# A helical minibinder for TRM112-like protein

Our target was the multifunctional methyltransferase subunit TRM112-like protein of bilaterian animals, a small partner of several methyltransferases. Its binding site spanned helices near the N-terminus and middle of the chain, neighboring loops, and the C-terminal stretch.

Target sequence: MKLLTHNMLTSHVKGVTKGYPLLIKATEVKVSEVEFNPNFVSRMIPKLEWSALVQAADGLGHLQDLPAELVTDYENNEDFLRKVHRVLLEVEVLEGCLQCPESGREFPISRGVPNMLLNEDEA

We began with a 68-residue minibinder that faced this site with its second and third helices.

Starting sequence: QDRDILELFKEFIKKYKLSKSLKKIVEKFLNLYEEFEDDDDFYYFEEFNEEMVRIMRNLIKKIKKKIQ

This is the structural model for those sequences.
Amino acid sequence: MKLLTHNMLTSHVKGVTKGYPLLIKATEVKVSEVEFNPNFVSRMIPKLEWSALVQAADGLGHLQDLPAELVTDYENNEDFLRKVHRVLLEVEVLEGCLQCPESGREFPISRGVPNMLLNEDEA
Amino acid sequence: QDRDILELFKEFIKKYKLSKSLKKIVEKFLNLYEEFEDDDDFYYFEEFNEEMVRIMRNLIKKIKKKIQ
């Protein structure tokens, strides 16, 4: 699971209203090189929940790559865009779970893929 | 192709009543895909796409089971 994907996911457990962001409980993390595209990264940033991305990066030990607040005029700041690229796309959770912060429901991550399926009585 | 799957997901969200939270996940993904689909050179986005498509297929399996 890339942190871009984590930023998009919320708990859909029945009755949950404060299920974002999901808590990452990683048991295996991979960092790998992904081709940098500054145009993609700069266009992605306004679609992100920035605080959730920073929080996820901190929990995985990558906080030092991102500022707590979004940098002004980031579109022209290649060093910043490369830091976002690294955190957003180059950090991957291979094994672990995502936990709903309200209900405590865990969604398993296996081979980098979170399983967001719920039973009928949970949704 | 993944585009055909995403068109299926768009149709699926229109035909079925999803929970508010589940609809939010699907709509965020579709909105993101639609923005970058039209920018020809972003197959870099396709690696992210494969992960999200797997997540959405699993969600769709649940809804199909409910109807059967």

All structures here were computed, and every verdict on binding came from a prediction of interface quality, not an experiment. Each mutant was built on the baseline, the best design up to that point, and compared with it.

## Helix 2 and the central target helix

The first replacement was L32H, at a helix 2 leucine that rested against target Met8, Met44 and Lys47. Predicted affinity fell, and we kept the starting design. No reliable pose emerged, but polar histidine was plausibly a poor match for two methionines.

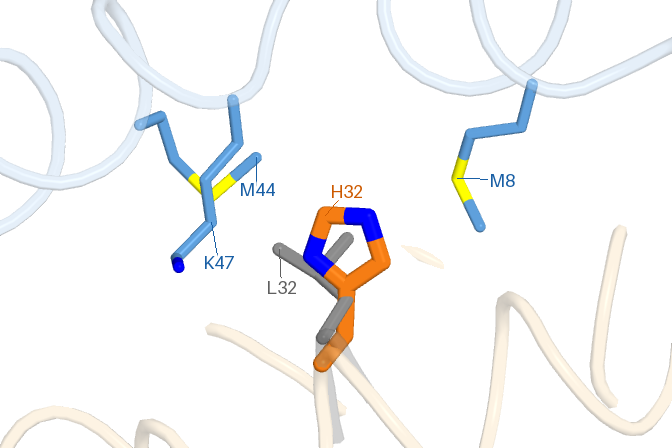
L32H beside target Met8, Met44 and Lys47, with the old side chain gray, the new one orange and target residues blue. In every panel, a dashed line is a polar contact in that particular model; the description keeps to bonds found in a majority of the models.

Next came K28R/E35D, both in helix 2. Lys28 had touched target Met8, while Glu35 formed salt bridges with target Arg43 and Lys47. Predicted affinity was higher, and this mutant became the baseline. Arg28 kept the Met8 contact and hydrogen-bonded to target Asn7 and Tyr20 and the backbones of Asn7 and Lys47. Asp35 retained the Lys47 salt bridge and made a backbone hydrogen bond to Arg43. Arginine's several hydrogen-bond donors may have helped, although the two replacements were never separated.

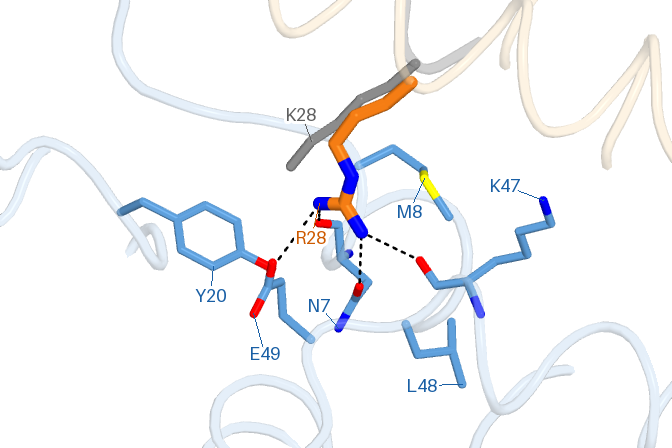
K28R among target Asn7, Met8, Tyr20 and Lys47.

## The aromatic patch around target Phe40

F45Y added a hydroxyl to a helix 3 ring that lay against target Asn37, Phe40 and Leu89. The mutant had lower predicted affinity. Tyr45 held no stable target contact, perhaps because this largely nonpolar patch could not accommodate the hydroxyl.

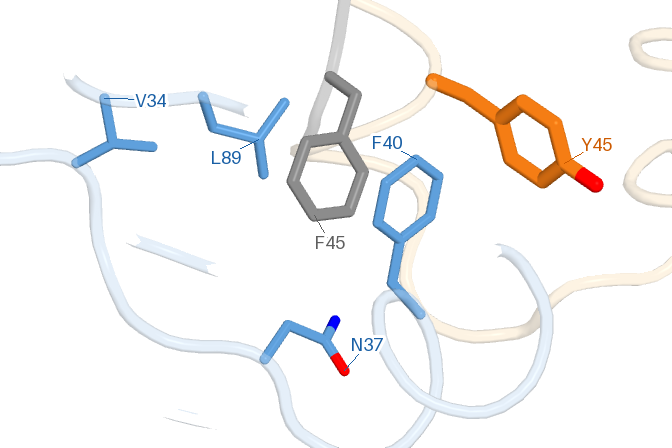
F45Y near target Val34, Asn37, Phe40 and Leu89.

F36M/F45Y combined that replacement with one at loop residue Phe36, which had contacted target Phe40, Arg43 and Met44. Again predicted affinity dropped. Met36 reached only Phe40, and Tyr45 had no lasting partner. Since tyrosine alone had been unfavorable, methionine's share was unclear.

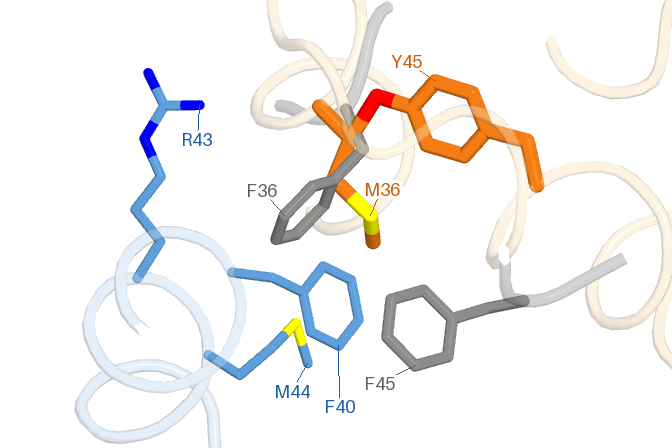
F36M/F45Y by target Phe40, Arg43 and Met44, with the old binder overlaid on the new pose.

## Helices 2 and 3 across the site

In F29H/K62I, Phe29 of helix 2 had no regular target contact, whereas Lys62 of helix 3 touched target Leu117 and hydrogen-bonded to the Leu118 backbone. Predicted affinity rose, and we carried both replacements forward. His29 also stayed clear of the target, while Ile62 settled against target Glu120 and Ala123. Nonpolar packing on this tail was a plausible benefit, but an indirect effect of His29 remained possible.

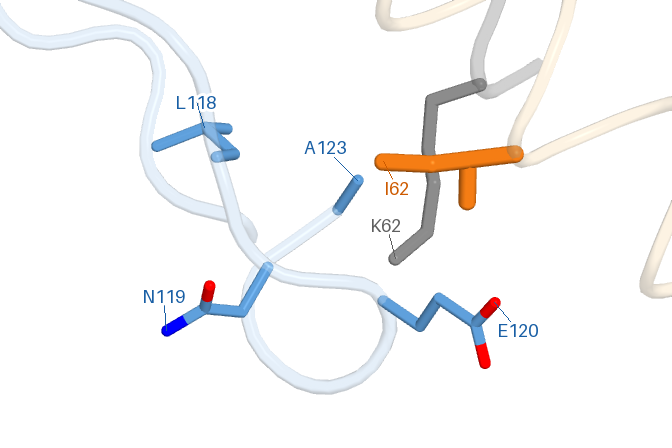
K62I beside target Leu118, Glu120 and Ala123, with the old binder overlaid on the new pose.

R28I/D41Y replaced the arginine bonded to target Asn7 and Lys47, together with a helix 3 aspartate paired with target Arg43. The result was a much lower predicted affinity. There was no trustworthy pose to inspect, though isoleucine's side chain cannot hydrogen-bond and tyrosine lacks aspartate's charge.

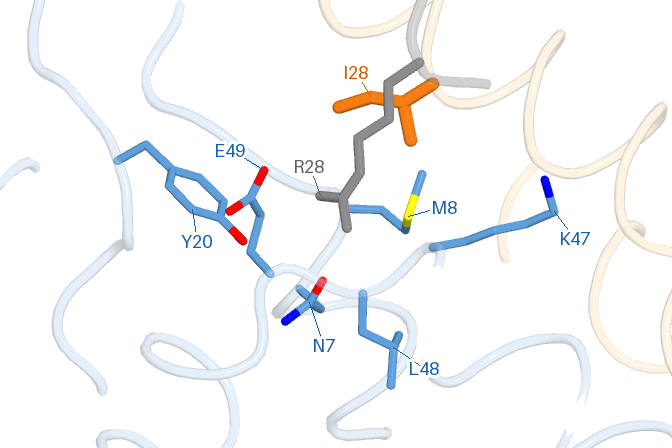
R28I near target Asn7, Met8 and Lys47, with the mutant overlaid on the earlier pose.

F45I/I62S changed two helix 3 residues. In this baseline, Phe45 nestled among target Leu4, Phe40 and Met44, and Ile62 lay on Glu120 and Ala123. Predicted affinity went down. Ile45 kept only Phe40, while Ser62 traded its packing for a hydrogen bond to the target's Leu118 backbone. Either loss of packing could have mattered.

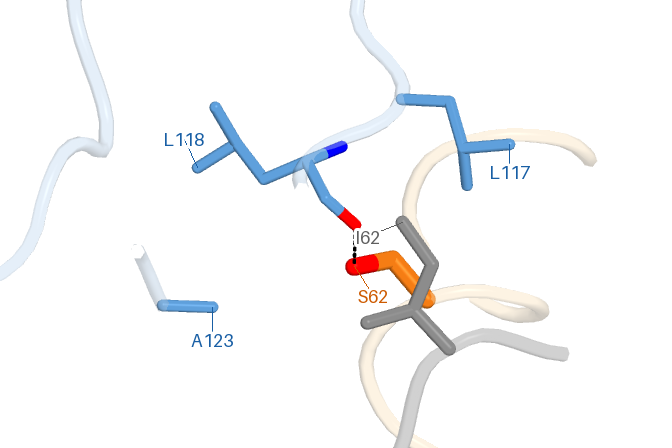
I62S near target Leu117, Leu118 and Ala123, with the old binder overlaid on the new pose.

We then saw F45Y/E51D, which altered that same phenylalanine and a helix 3 glutamate that contacted target Pro114 and Met116 and hydrogen-bonded to the latter's backbone. This pair lowered predicted affinity. Tyr45 touched just Phe40, and Asp51 merely grazed target Thr5, Gly112 and Val113. Aspartate may have been too short, but the tyrosine confounded that reading.

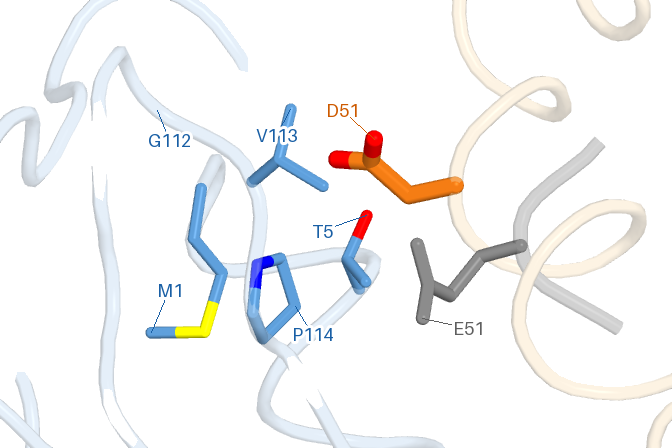
E51D near target Thr5, Val113 and Pro114, with the old binder overlaid on the new pose.

I62R changed only the isoleucine lying on target Glu120 and Ala123. Predicted affinity was lower than the baseline's. Like lysine and serine before it, Arg62 bonded to the target's Leu118 backbone, and it formed no salt bridge with Glu120. This suggested that packing on the tail was worth more than that hydrogen bond.

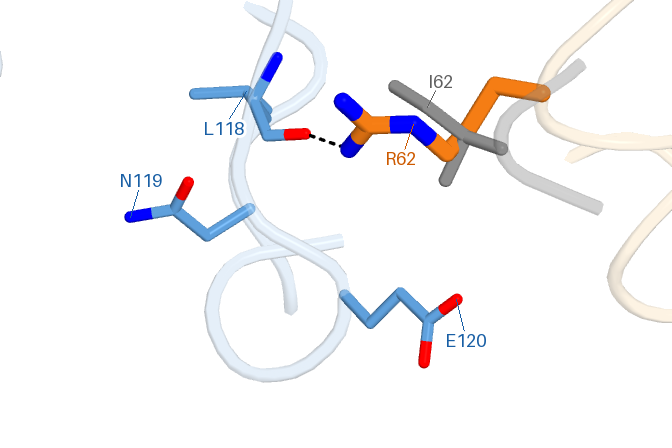
I62R near target Leu118, Asn119 and Glu120, with the old binder overlaid on the new pose.

## Along helix 2

S21K enlarged a helix 2 serine that hydrogen-bonded to the backbones of target Ser11 and Val16. Predicted affinity fell sharply. Lys21 kept both bonds and added contact with target His12, so the local contacts did not explain the drop. Farther away, binder Glu47 lost target Met1 and Lys2, and binder Phe48 lost Leu9; perhaps the longer side chain shifted the binder.

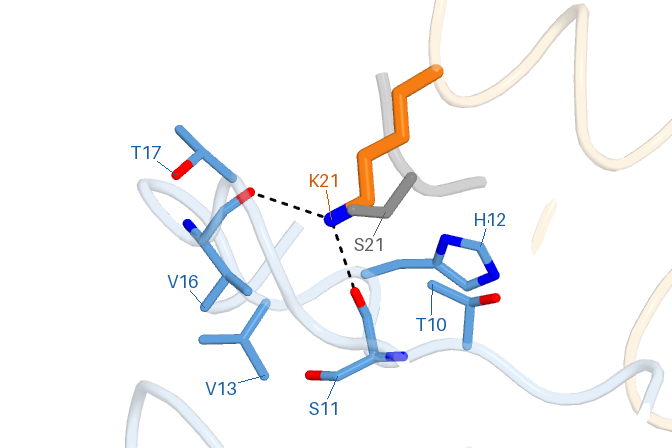
S21K beside target Ser11, His12 and Val16.

R28I/E47D removed the arginine at target Asn7, Met8 and Lys47 and shortened binder Glu47, which had engaged target Met1, Lys2 and Thr5 from helix 3. The mutant came out far lower in predicted affinity, with no dependable pose. Both R28I mutants had now fared this way, pointing to the arginine's importance, although each carried a second replacement.

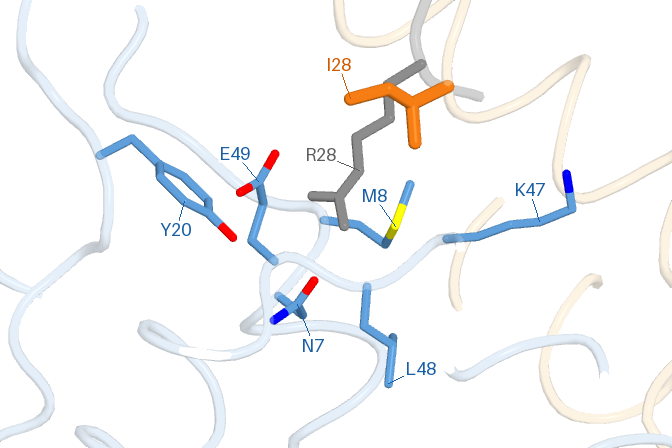
R28I among target Asn7, Tyr20 and Lys47, with the mutant overlaid on the earlier pose.

E34D shortened a helix 2 glutamate with no consistent target contact. Predicted affinity increased, making this the new baseline. Asp34 did not engage the target either. Elsewhere, binder Ser19 gained contact with target His12 and binder Phe48 lost Thr5, but these shifts gave no clear explanation.

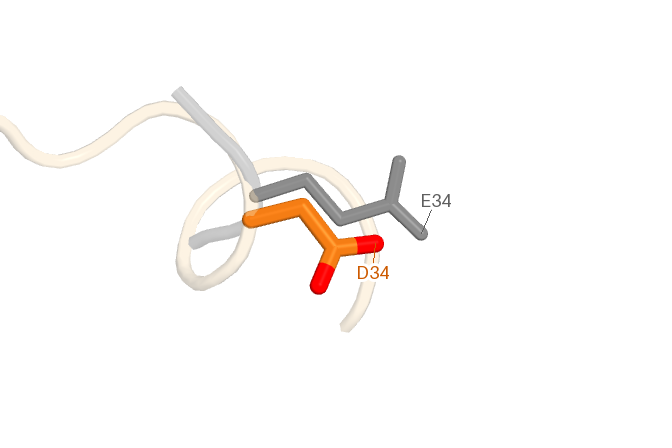
E34D, with no target residue close enough to be drawn.

S21G removed the side chain of the serine, which in this baseline bonded to the target's Val16 backbone. Predicted affinity was about the same, and we kept serine. Gly21 only brushed the target loop, while binder Ser19 gained a hydrogen bond to its His12 backbone. Taken with the lysine result, this suggested that small size mattered more than serine's hydroxyl.

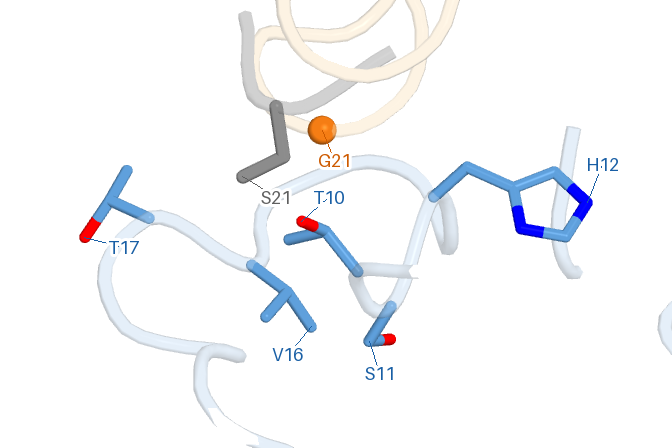
S21G near target Thr10, Ser11, His12 and Val16.

## Helix 1, its following loop and helix 3

I13Y/F45Y joined a helix 1 position lacking stable target contact to the phenylalanine among target Leu4, Phe40 and Met44. We saw a large decrease in predicted affinity. Tyr13 stayed off the target, and Tyr45 retained only Phe40. The lost packing probably contributed, though Tyr13 might also have disturbed the binder's fold.

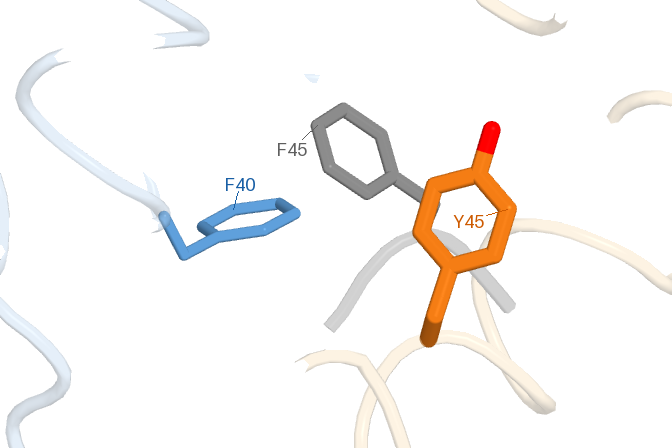
F45Y beside target Phe40, with the old binder overlaid on the new pose.

S19K replaced the loop serine resting on target His12. On its own, it gave a much lower predicted affinity. Lys19 hardly reached target His12 and Lys14. A long, positive side chain may have fitted poorly beside a loop that already carried a lysine.

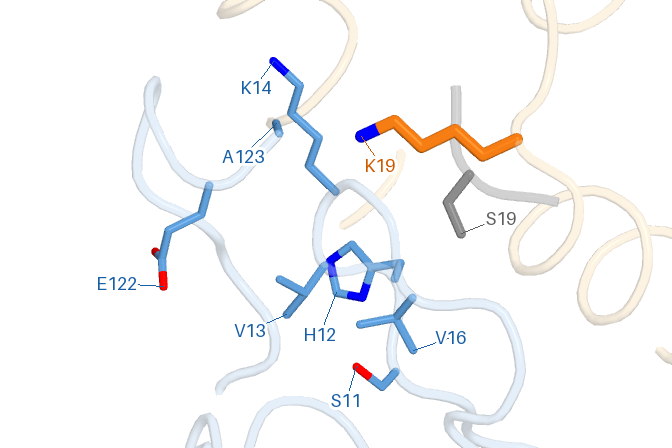
S19K near target His12, Val13 and Lys14.

F45Y/K61N changed the ring contacting target Leu4, Phe40 and Met44, plus a helix 3 lysine with no persistent target partner. Predicted affinity dropped steeply. Tyr45 only skimmed Leu4, and Asn61 made no stable contact. Poor tyrosine packing fitted the earlier mutants, but asparagine's contribution was not isolated.

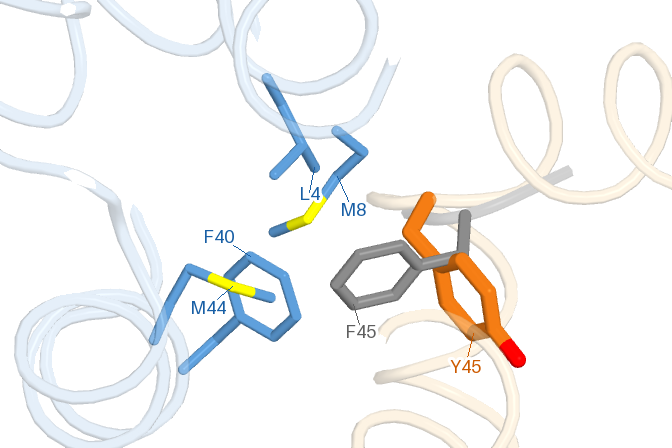
F45Y near target Leu4, Met8, Phe40 and Met44.

## The whole interface

The best design carried K28R/F29H/E34D/E35D/K62I. Its predicted affinity was far higher than the starting design's, and its interface was modelled with confidence.

Final sequence: QDRDILELFKEFIKKYKLSKSLKKIVERHLNLYDDFEDDDDFYYFEEFNEEMVRIMRNLIKIIKKKIQ

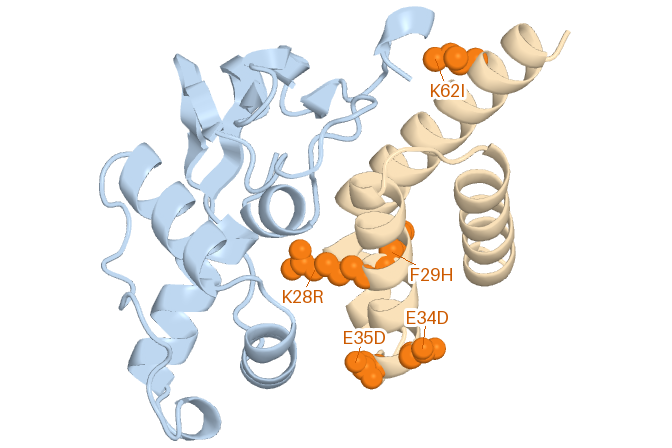
The final complex, with the target pale blue, the binder pale orange and side chains differing from the start as orange spheres.

So what did this target want? The predictions favored a nonpolar core, with binder Leu32 on target Met8 and Met44, and binder Phe45 among target Leu4, Phe40 and Met44. Histidine at binder position 32 was unfavorable, as was every mutant carrying Tyr45. At the target's tail, binder Ile62 was preferred to arginine, and probably to lysine and serine.

Around that core, the predictions favored polar side chains with enough reach, notably binder Arg28 at target Asn7 and Lys47. The best design also paired binder Asp35 with target Lys47 and binder Asp41 with target Arg43, and kept glutamates at binder positions 47 and 51. All of these were tested only in pairs, so they were less certain. Binder Asp34 was favored for no evident reason. Beside the target's His12 loop, the predictions favored small residues, serine at binder position 19 and serine or glycine at 21, and weighed heavily against lysine at either.